Student: The target is a PepSY domain-containing protein from Paenibacillus: MEKQAKISKEKSNALALEQVKGTVNQTELEDENGAIVYSVEITNNKKEVTEVKVDAVTGKIVKVEKADASDSDSNQAEDTETADE

The starting nanobody, numbered sequentially, is: QVQLVESGGGLVQPGGSLRLSCAASGSISNIISSGWYRQAPGKQRELVAHINVVGFTNYADSVKGRFTISRDNAKNTVYLQMNSLKPEDTAVYYCNERHMDYNSRTGTWTLGDDSWGQGTQVTVSS

Predicted structure:
């Protein structure tokens, strides 16, 4: 497959921040079913996390979804170590 | 710290054309989007045209087909070509740019404040 991203990481951050106000924590390039997207994670001033999927070829916003701040990854500190409730 | 300077306004007859320019200077980096807004006396400022970092545009219904926004990244300048001008287009026109800020301490990008120009008057009168 010779598909390449045509939008830079910096441009995808800009496109996502226009959609959702906040701070970009992480931006990852993903291959989903032959489509290349940037997944831009943004945290707002209320600590709510939103993930913005930006088409890496066109720059269109594909999806905007909120993530739970207690995402199971971040809360998988499941009591084994931190006495987390 | 971006400074925006509009130019190209003036007095024109109905049906005429004008081209507005918005030159950006100062700490110019990491643009998110640019736009033109206008404000007529006694009215709220309204969006006229918007262009994002990949060139997608959006226009107010009242100007579609008559106005064109474009951006020259090499010159850090945004243009508004205004054709078929009407008396209702009379207003002060402002350019706007949004930038994102990089925090080198945390390695993160954050939405910055809007930058606005001082405005340029467009008057369409017979």
């Amino acid at each position: 497959m010779e598909k390449q991203a045509k939008i830079s990481k910096e441009k995808s951050n800009a496109l996502a921040l226009e959609q959702v106000k906040g701070t970009v924590n992480q931006t990852e390039l993903e291959d989903e079913n032959g489509a290349i997207v940037y997944s831009v994670e943004i945290t707002n001033n209320k600590k709510e996390v939103t993930e913005v999927k930006v088409d890496a070829v066109t720059g269109k916003i594909v999806k905007v979804e909120k993530a739970d701040a207690s995402d199971s990854d971040s809360n998988q500190a499941e009591d084994t170590e931190t006495a987390d409730e | 710290q971006v400074q925006l300077v509009e130019s190209g306004g003036g007095l024109v007859q109905p049906g005429g054309s004008l081209r507005l320019s918005c030159a950006a200077s100062g700490s110019i980096s990491n643009i998110i989007s640019s736009g033109w807004y206008r404000q007529a006396p006694g009215k709220q400022r309204e969006l006229v045209a918007h262009i994002n970092v990949v060139g997608f545009t959006n226009y107010a219904d009242s100007v579609k087909g008559r106005f064109t926004i474009s951006r020259d990244n090499a010159k850090n300048t945004v243009y508004l070509q205004m054709n078929s001008l009407k008396p209702e287009d009379t207003a002060v026109y402002y350019c706007n740019e949004r930038h994102m800020d990089y925090n080198s301490r945390t390695g993160t990008w954050t939405l910055g404040d809007d930058s606005w120009g001082q405005g340029t008057q467009v008057t369409v009168s017979s």

Tutor: All structures and binding outcomes here are computed predictions, not measurements.

Student: Is the binder's I32R mutant predicted to strengthen or weaken binding?

Tutor: Predicted to weaken it greatly. In CDR1, I32 rests against A14 and E18 on the target's helix. With arginine, no reliable pose emerges, perhaps because a long, charged side chain fits poorly over alanine.

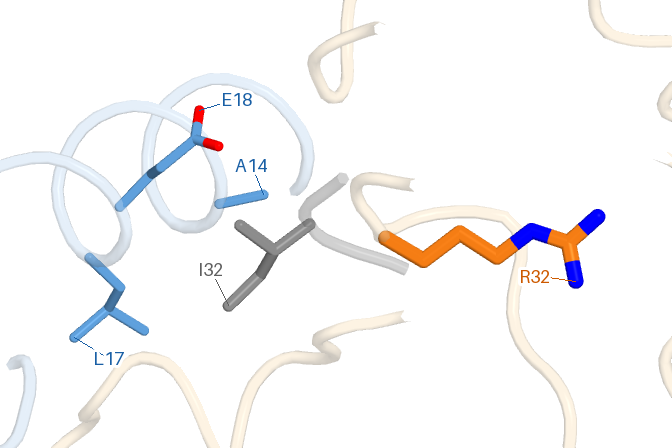
I32R is overlaid on the earlier pose, with the old side chain gray, the new one orange and target A14, L17 and E18 blue. The close-ups each come from a single predicted structure, whose polar contacts are dashed; only those that persist from model to model count as bonds in the text.

Student: Do I31V and N52E make it bind better?

Tutor: No, predicted binding is far worse. I31 in CDR1 only grazes target A14, while N52 in CDR2 lies against target L15. Charge beside that leucine may be unfavorable, but the two swaps cannot be separated.

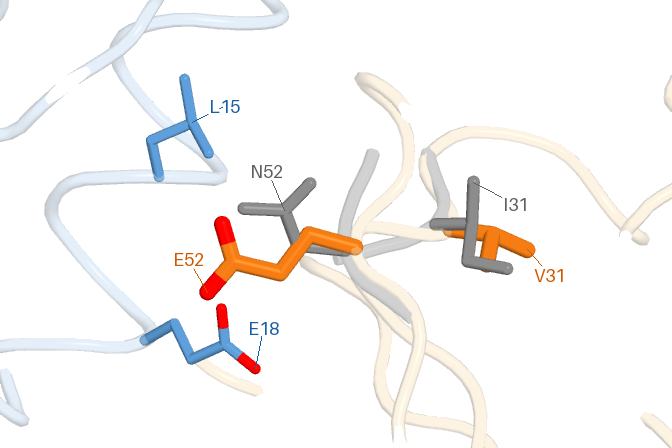
N52E and I31V are overlaid on the earlier pose near target L15 and E18.

Student: Any binding penalty from N30Y?

Tutor: None; it's a predicted bonus, and this becomes the running best. Neither side chain at this CDR1 position steadily touches the target. Elsewhere, binder I32 gains contact with target L17, and binder W109 with target E10, so the benefit may be indirect.

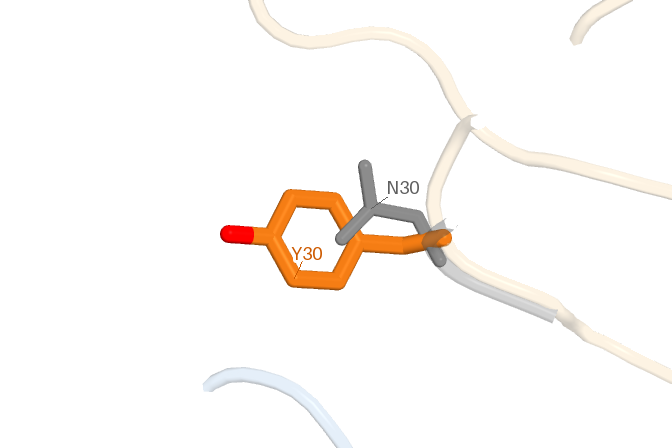
N30Y is shown with no target residue close enough to draw.

Student: True or false: I32L would boost affinity.

Tutor: False; predicted affinity falls sharply. I32 now nestles against target A14, L17 and E18, and leucine gives no dependable placement. Both are hydrophobic and equal in size, so shape probably matters.

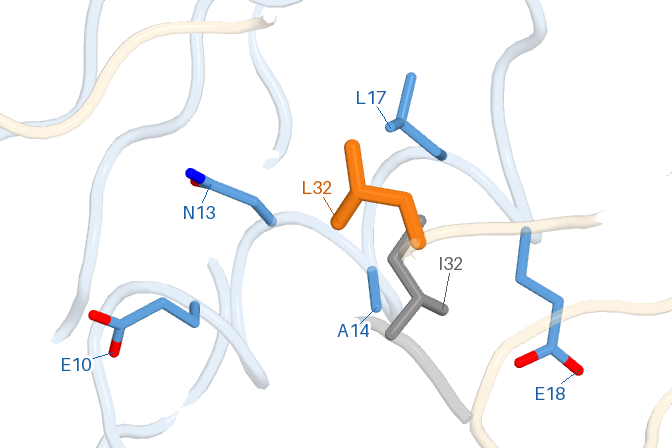
I32L is shown with target E10, N13, A14, L17 and E18.

Student: Do I32F and F56P bring stronger binding than the running best?

Tutor: No, modelled binding weakens greatly. Phenylalanine may crowd the helix, while proline removes the CDR2 ring that meets target K60 and could distort the loop. Either swap could be responsible.

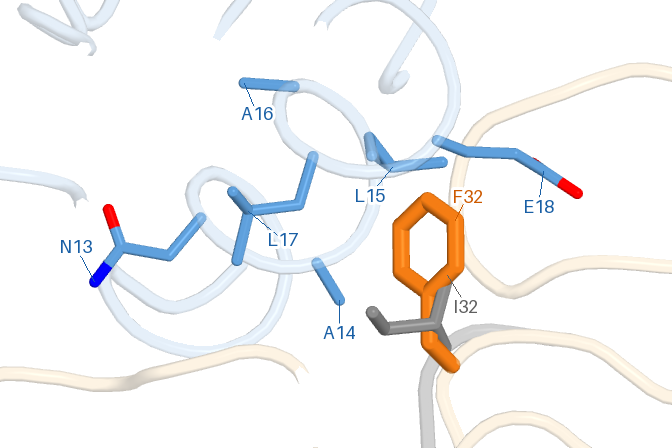
I32F is overlaid on the earlier pose beside target residues N13 through E18.

Student: Should T108H strengthen or weaken binding?

Tutor: Neither; predicted binding stays about the same, so threonine remains. At this CDR3 position, histidine keeps the contact with T23 on the target's strand and also reaches target N25. Touching more residues need not help.

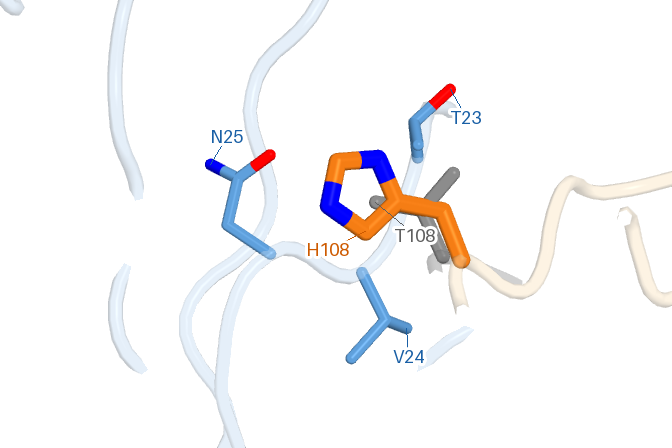
T108H is shown with target T23, V24 and N25.

Student: Quick question: does M100L improve binding?

Tutor: No, it is predicted to bind far worse. M100 in CDR3 lies along target E10, N13, A14 and L17, and the mutant has no convincing pose. Flexible, unbranched methionine may follow that helical surface in a way leucine cannot.

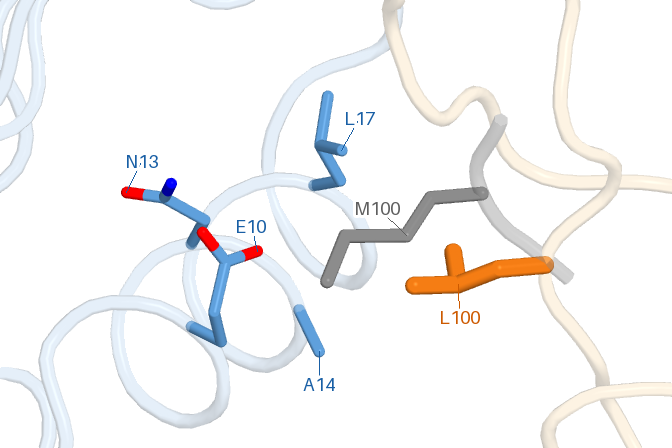
M100L is shown with target E10, N13, A14 and L17.

Student: Do T108W and L111T cost any binding?

Tutor: No, predicted binding improves, and both carry forward. Binder W108 still meets target T23. Binder T111, also in CDR3, keeps leucine's contact with target K21 and its backbone pairing with target G22, while its hydroxyl adds a hydrogen bond to that glycine's backbone.

Elsewhere, binder V53 reaches target A14 and binder R98 bonds to target L17's backbone, though binder S33 loses its hydrogen bond to target E18. The hydroxyl plausibly helps, but neither swap can take sole credit.

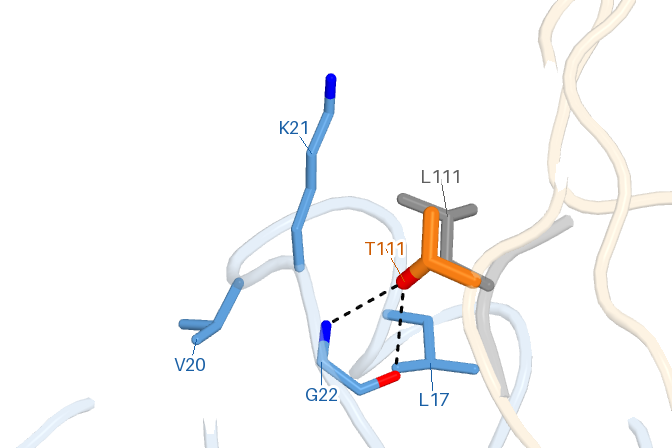
L111T is shown with target L17, V20, K21 and G22.

Student: True or false: T110S would raise affinity.

Tutor: False; computed affinity stays about level, and T110 is kept. Both side chains hydrogen-bond from CDR3 to target T23, and serine also rests against it. Threonine's extra methyl seems dispensable.

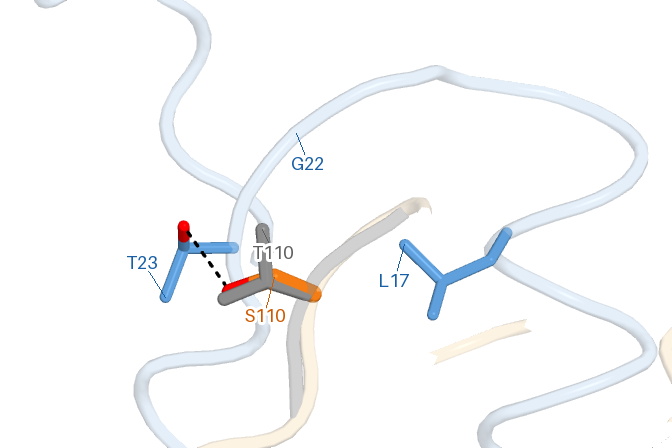
T110S is shown with target L17, G22 and T23.

Student: Do H50Y and V53E give stronger binding than the running best?

Tutor: No, predicted binding drops steeply. In CDR2, H50 hydrogen-bonds to target E18, and V53 covers target K11, A14 and L15. Tyrosine might disrupt the bond, and glutamate puts charge on a largely nonpolar patch, despite the nearby lysine. Their separate effects are unknown.

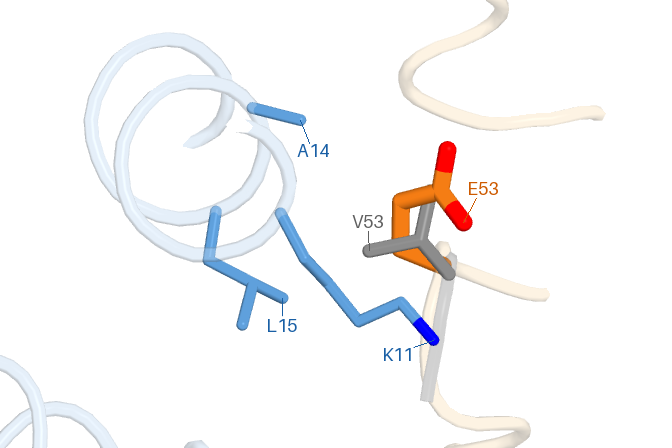
V53E is shown with target K11, A14 and L15.

Student: Is N52R expected to strengthen or weaken binding?

Tutor: Expected to weaken it greatly. Binder N52 sits against target L15, and arginine leaves the docking uncertain. The earlier mutant with glutamate here also fares badly, so the trouble may be size more than the sign of the charge.

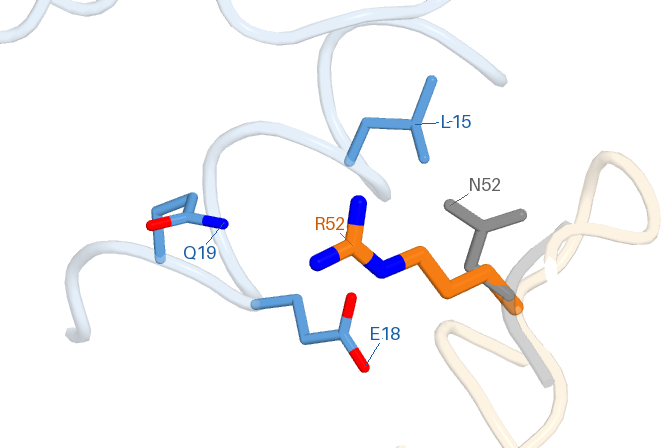
N52R is shown with target L15, E18 and Q19.

Student: Do I32K and W109D make it bind better?

Tutor: No, modelled binding is much worse. I32 lies on the target's helix, while W109 in CDR3 touches target E10 and V24 and pairs with the latter's backbone. Both swaps trade hydrophobic packing for charge, and either could explain the loss.

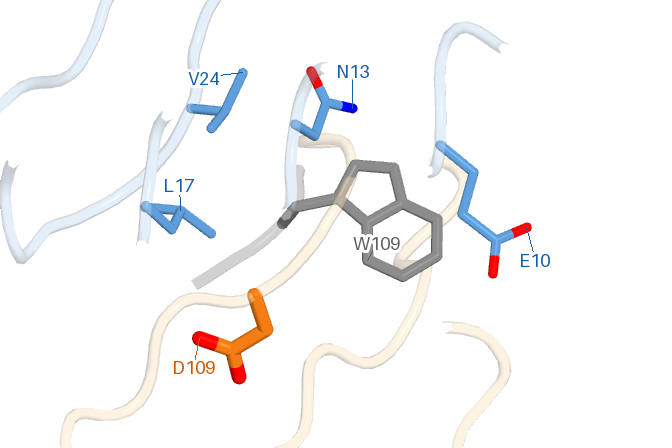
W109D is overlaid on the earlier pose near target E10, N13, L17 and V24.

Student: Does R98K carry a binding penalty?

Tutor: No, it brings a predicted gain and joins the running best. R98 in CDR3 hydrogen-bonds to the backbone of target L17 and E18, whereas lysine only brushes E18. Meanwhile, binder S33 regains its bond to that glutamate. The slimmer lysine may let its neighbors settle, but the contacts don't fully explain the gain.

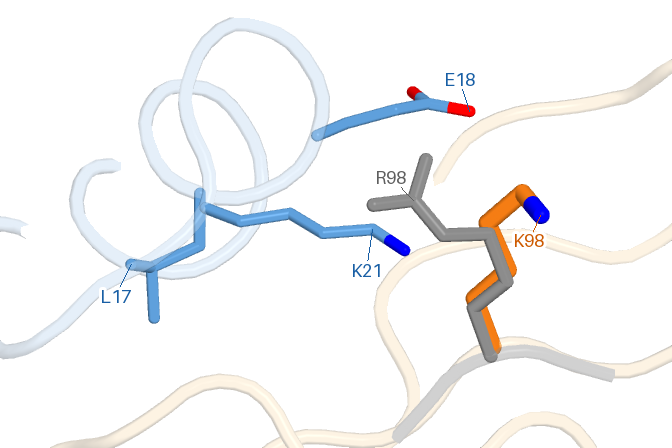
R98K is shown with target L17, E18 and K21.

Student: True or false: V53Y with F56I would boost affinity.

Tutor: False; predicted affinity plunges. Tyrosine may be too bulky for valine's place against target K11, A14 and L15, and isoleucine may not replace the ring against target K60. Without a trustworthy pose, both remain guesses.

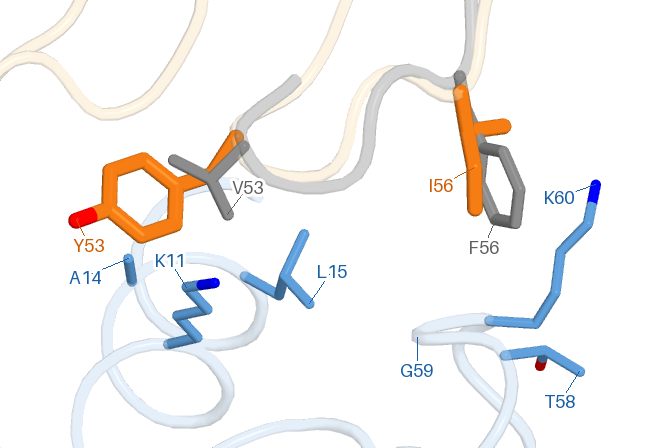
V53Y and F56I are shown with target K11, A14, L15, T58, G59 and K60.

Student: Does W109N bring stronger binding than the running best?

Tutor: No, predicted binding weakens. Asparagine touches target T23, giving up tryptophan's contacts with target E10 and V24. Binder W108 moves from target T23 to take over the V24 packing and backbone bond. Binder T110 trades its bond to target T23 for backbone pairing with G22, and binder T111 leaves target K21. The loop appears to slip by one residue, suggesting that W109 holds it in register.

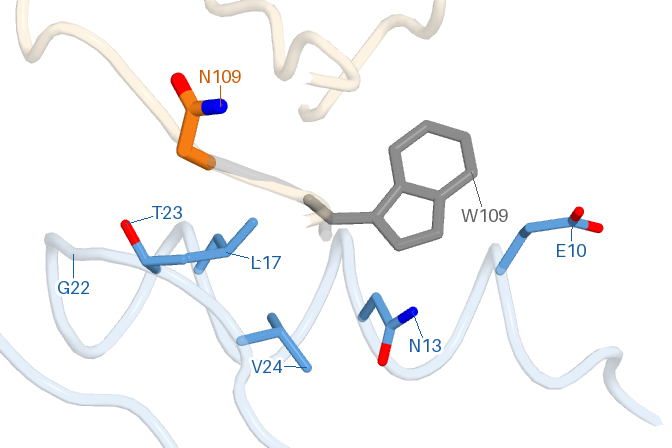
W109N is shown with target E10, N13, L17, G22, T23 and V24.

Student: Should Y30K with N52Y strengthen or weaken binding?

Tutor: It is predicted to weaken it severely. In the running best, Y30 now leans on target E10, and lysine removes that ring. Tyrosine in place of binder N52 may crowd target L15, consistent with the other larger replacements, though neither swap is isolated.

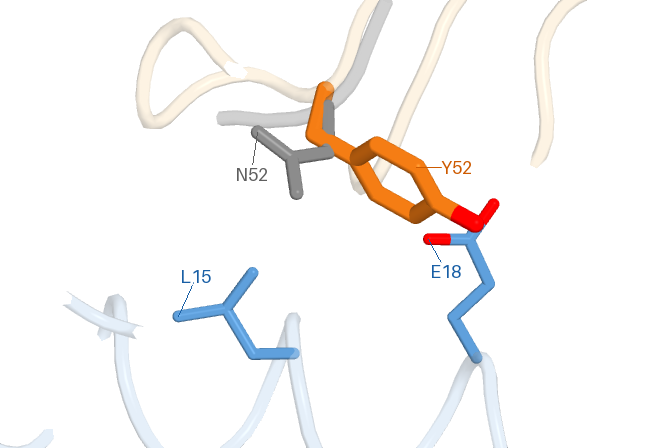
N52Y is overlaid on the earlier pose near target L15 and E18.

Student: Do I32V and V53K improve binding?

Tutor: No, computed binding is far worse. Valine shortens the side chain meeting target A14 and E18, while lysine brings positive charge beside target K11 and the nonpolar A14 and L15. Either or both may unseat the binder.

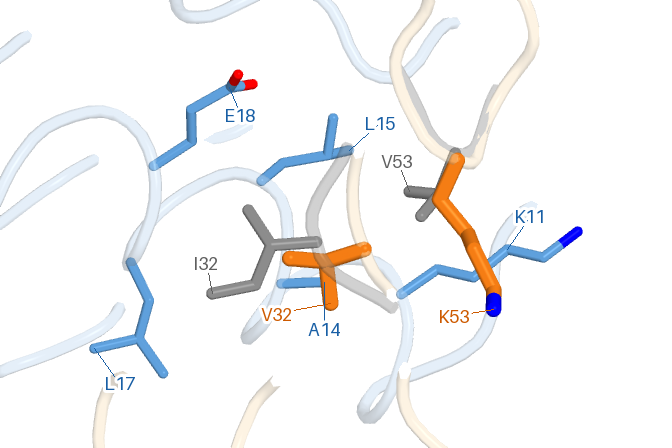
V53K and I32V are overlaid on the earlier pose near target K11, A14, L15, L17 and E18.

Student: Which design is best overall?

Tutor: The one carrying N30Y, R98K, T108W and L111T. Its predicted binding is far better than the starting design's, with moderate confidence in the interface. Its sequence is: QVQLVESGGGLVQPGGSLRLSCAASGSISYIISSGWYRQAPGKQRELVAHINVVGFTNYADSVKGRFTISRDNAKNTVYLQMNSLKPEDTAVYYCNEKHMDYNSRTGWWTTGDDSWGQGTQVTVSS

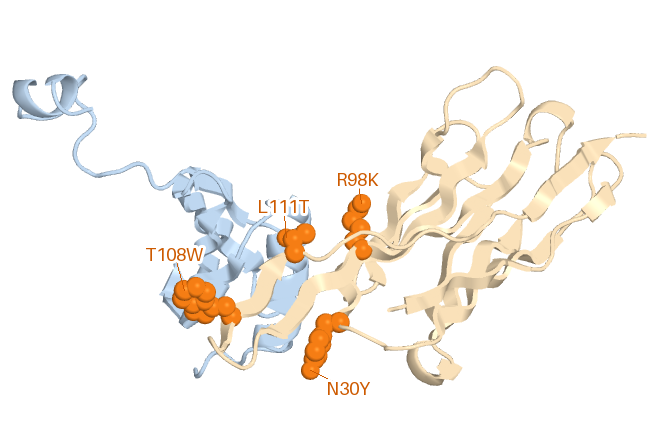
The whole final complex shows the target in pale blue, the binder in pale orange and side chains that differ from the start as orange spheres.

Student: What does this target want from a binder?

Tutor: Against the target's helix, the predictions favor closely fitting, uncharged binder side chains: isoleucine at 32, methionine at 100 and compact asparagine at 52. Valine at 53 also looks preferred, though only paired swaps test it. Binder S33 and H50 supply hydrogen bonds to target E18.

Along the target's G22 to V24, they favor backbone pairing with CDR3, tryptophan at binder position 109, and W108 together with T111, while either threonine or serine serves at 110. Binder Y30 and K98 help, perhaps indirectly.

They disfavor added charge or bulk at binder positions 32, 52 and probably 53, and a small polar residue at 109. Even a seemingly mild swap to leucine at 32 or 100 carries a large predicted cost.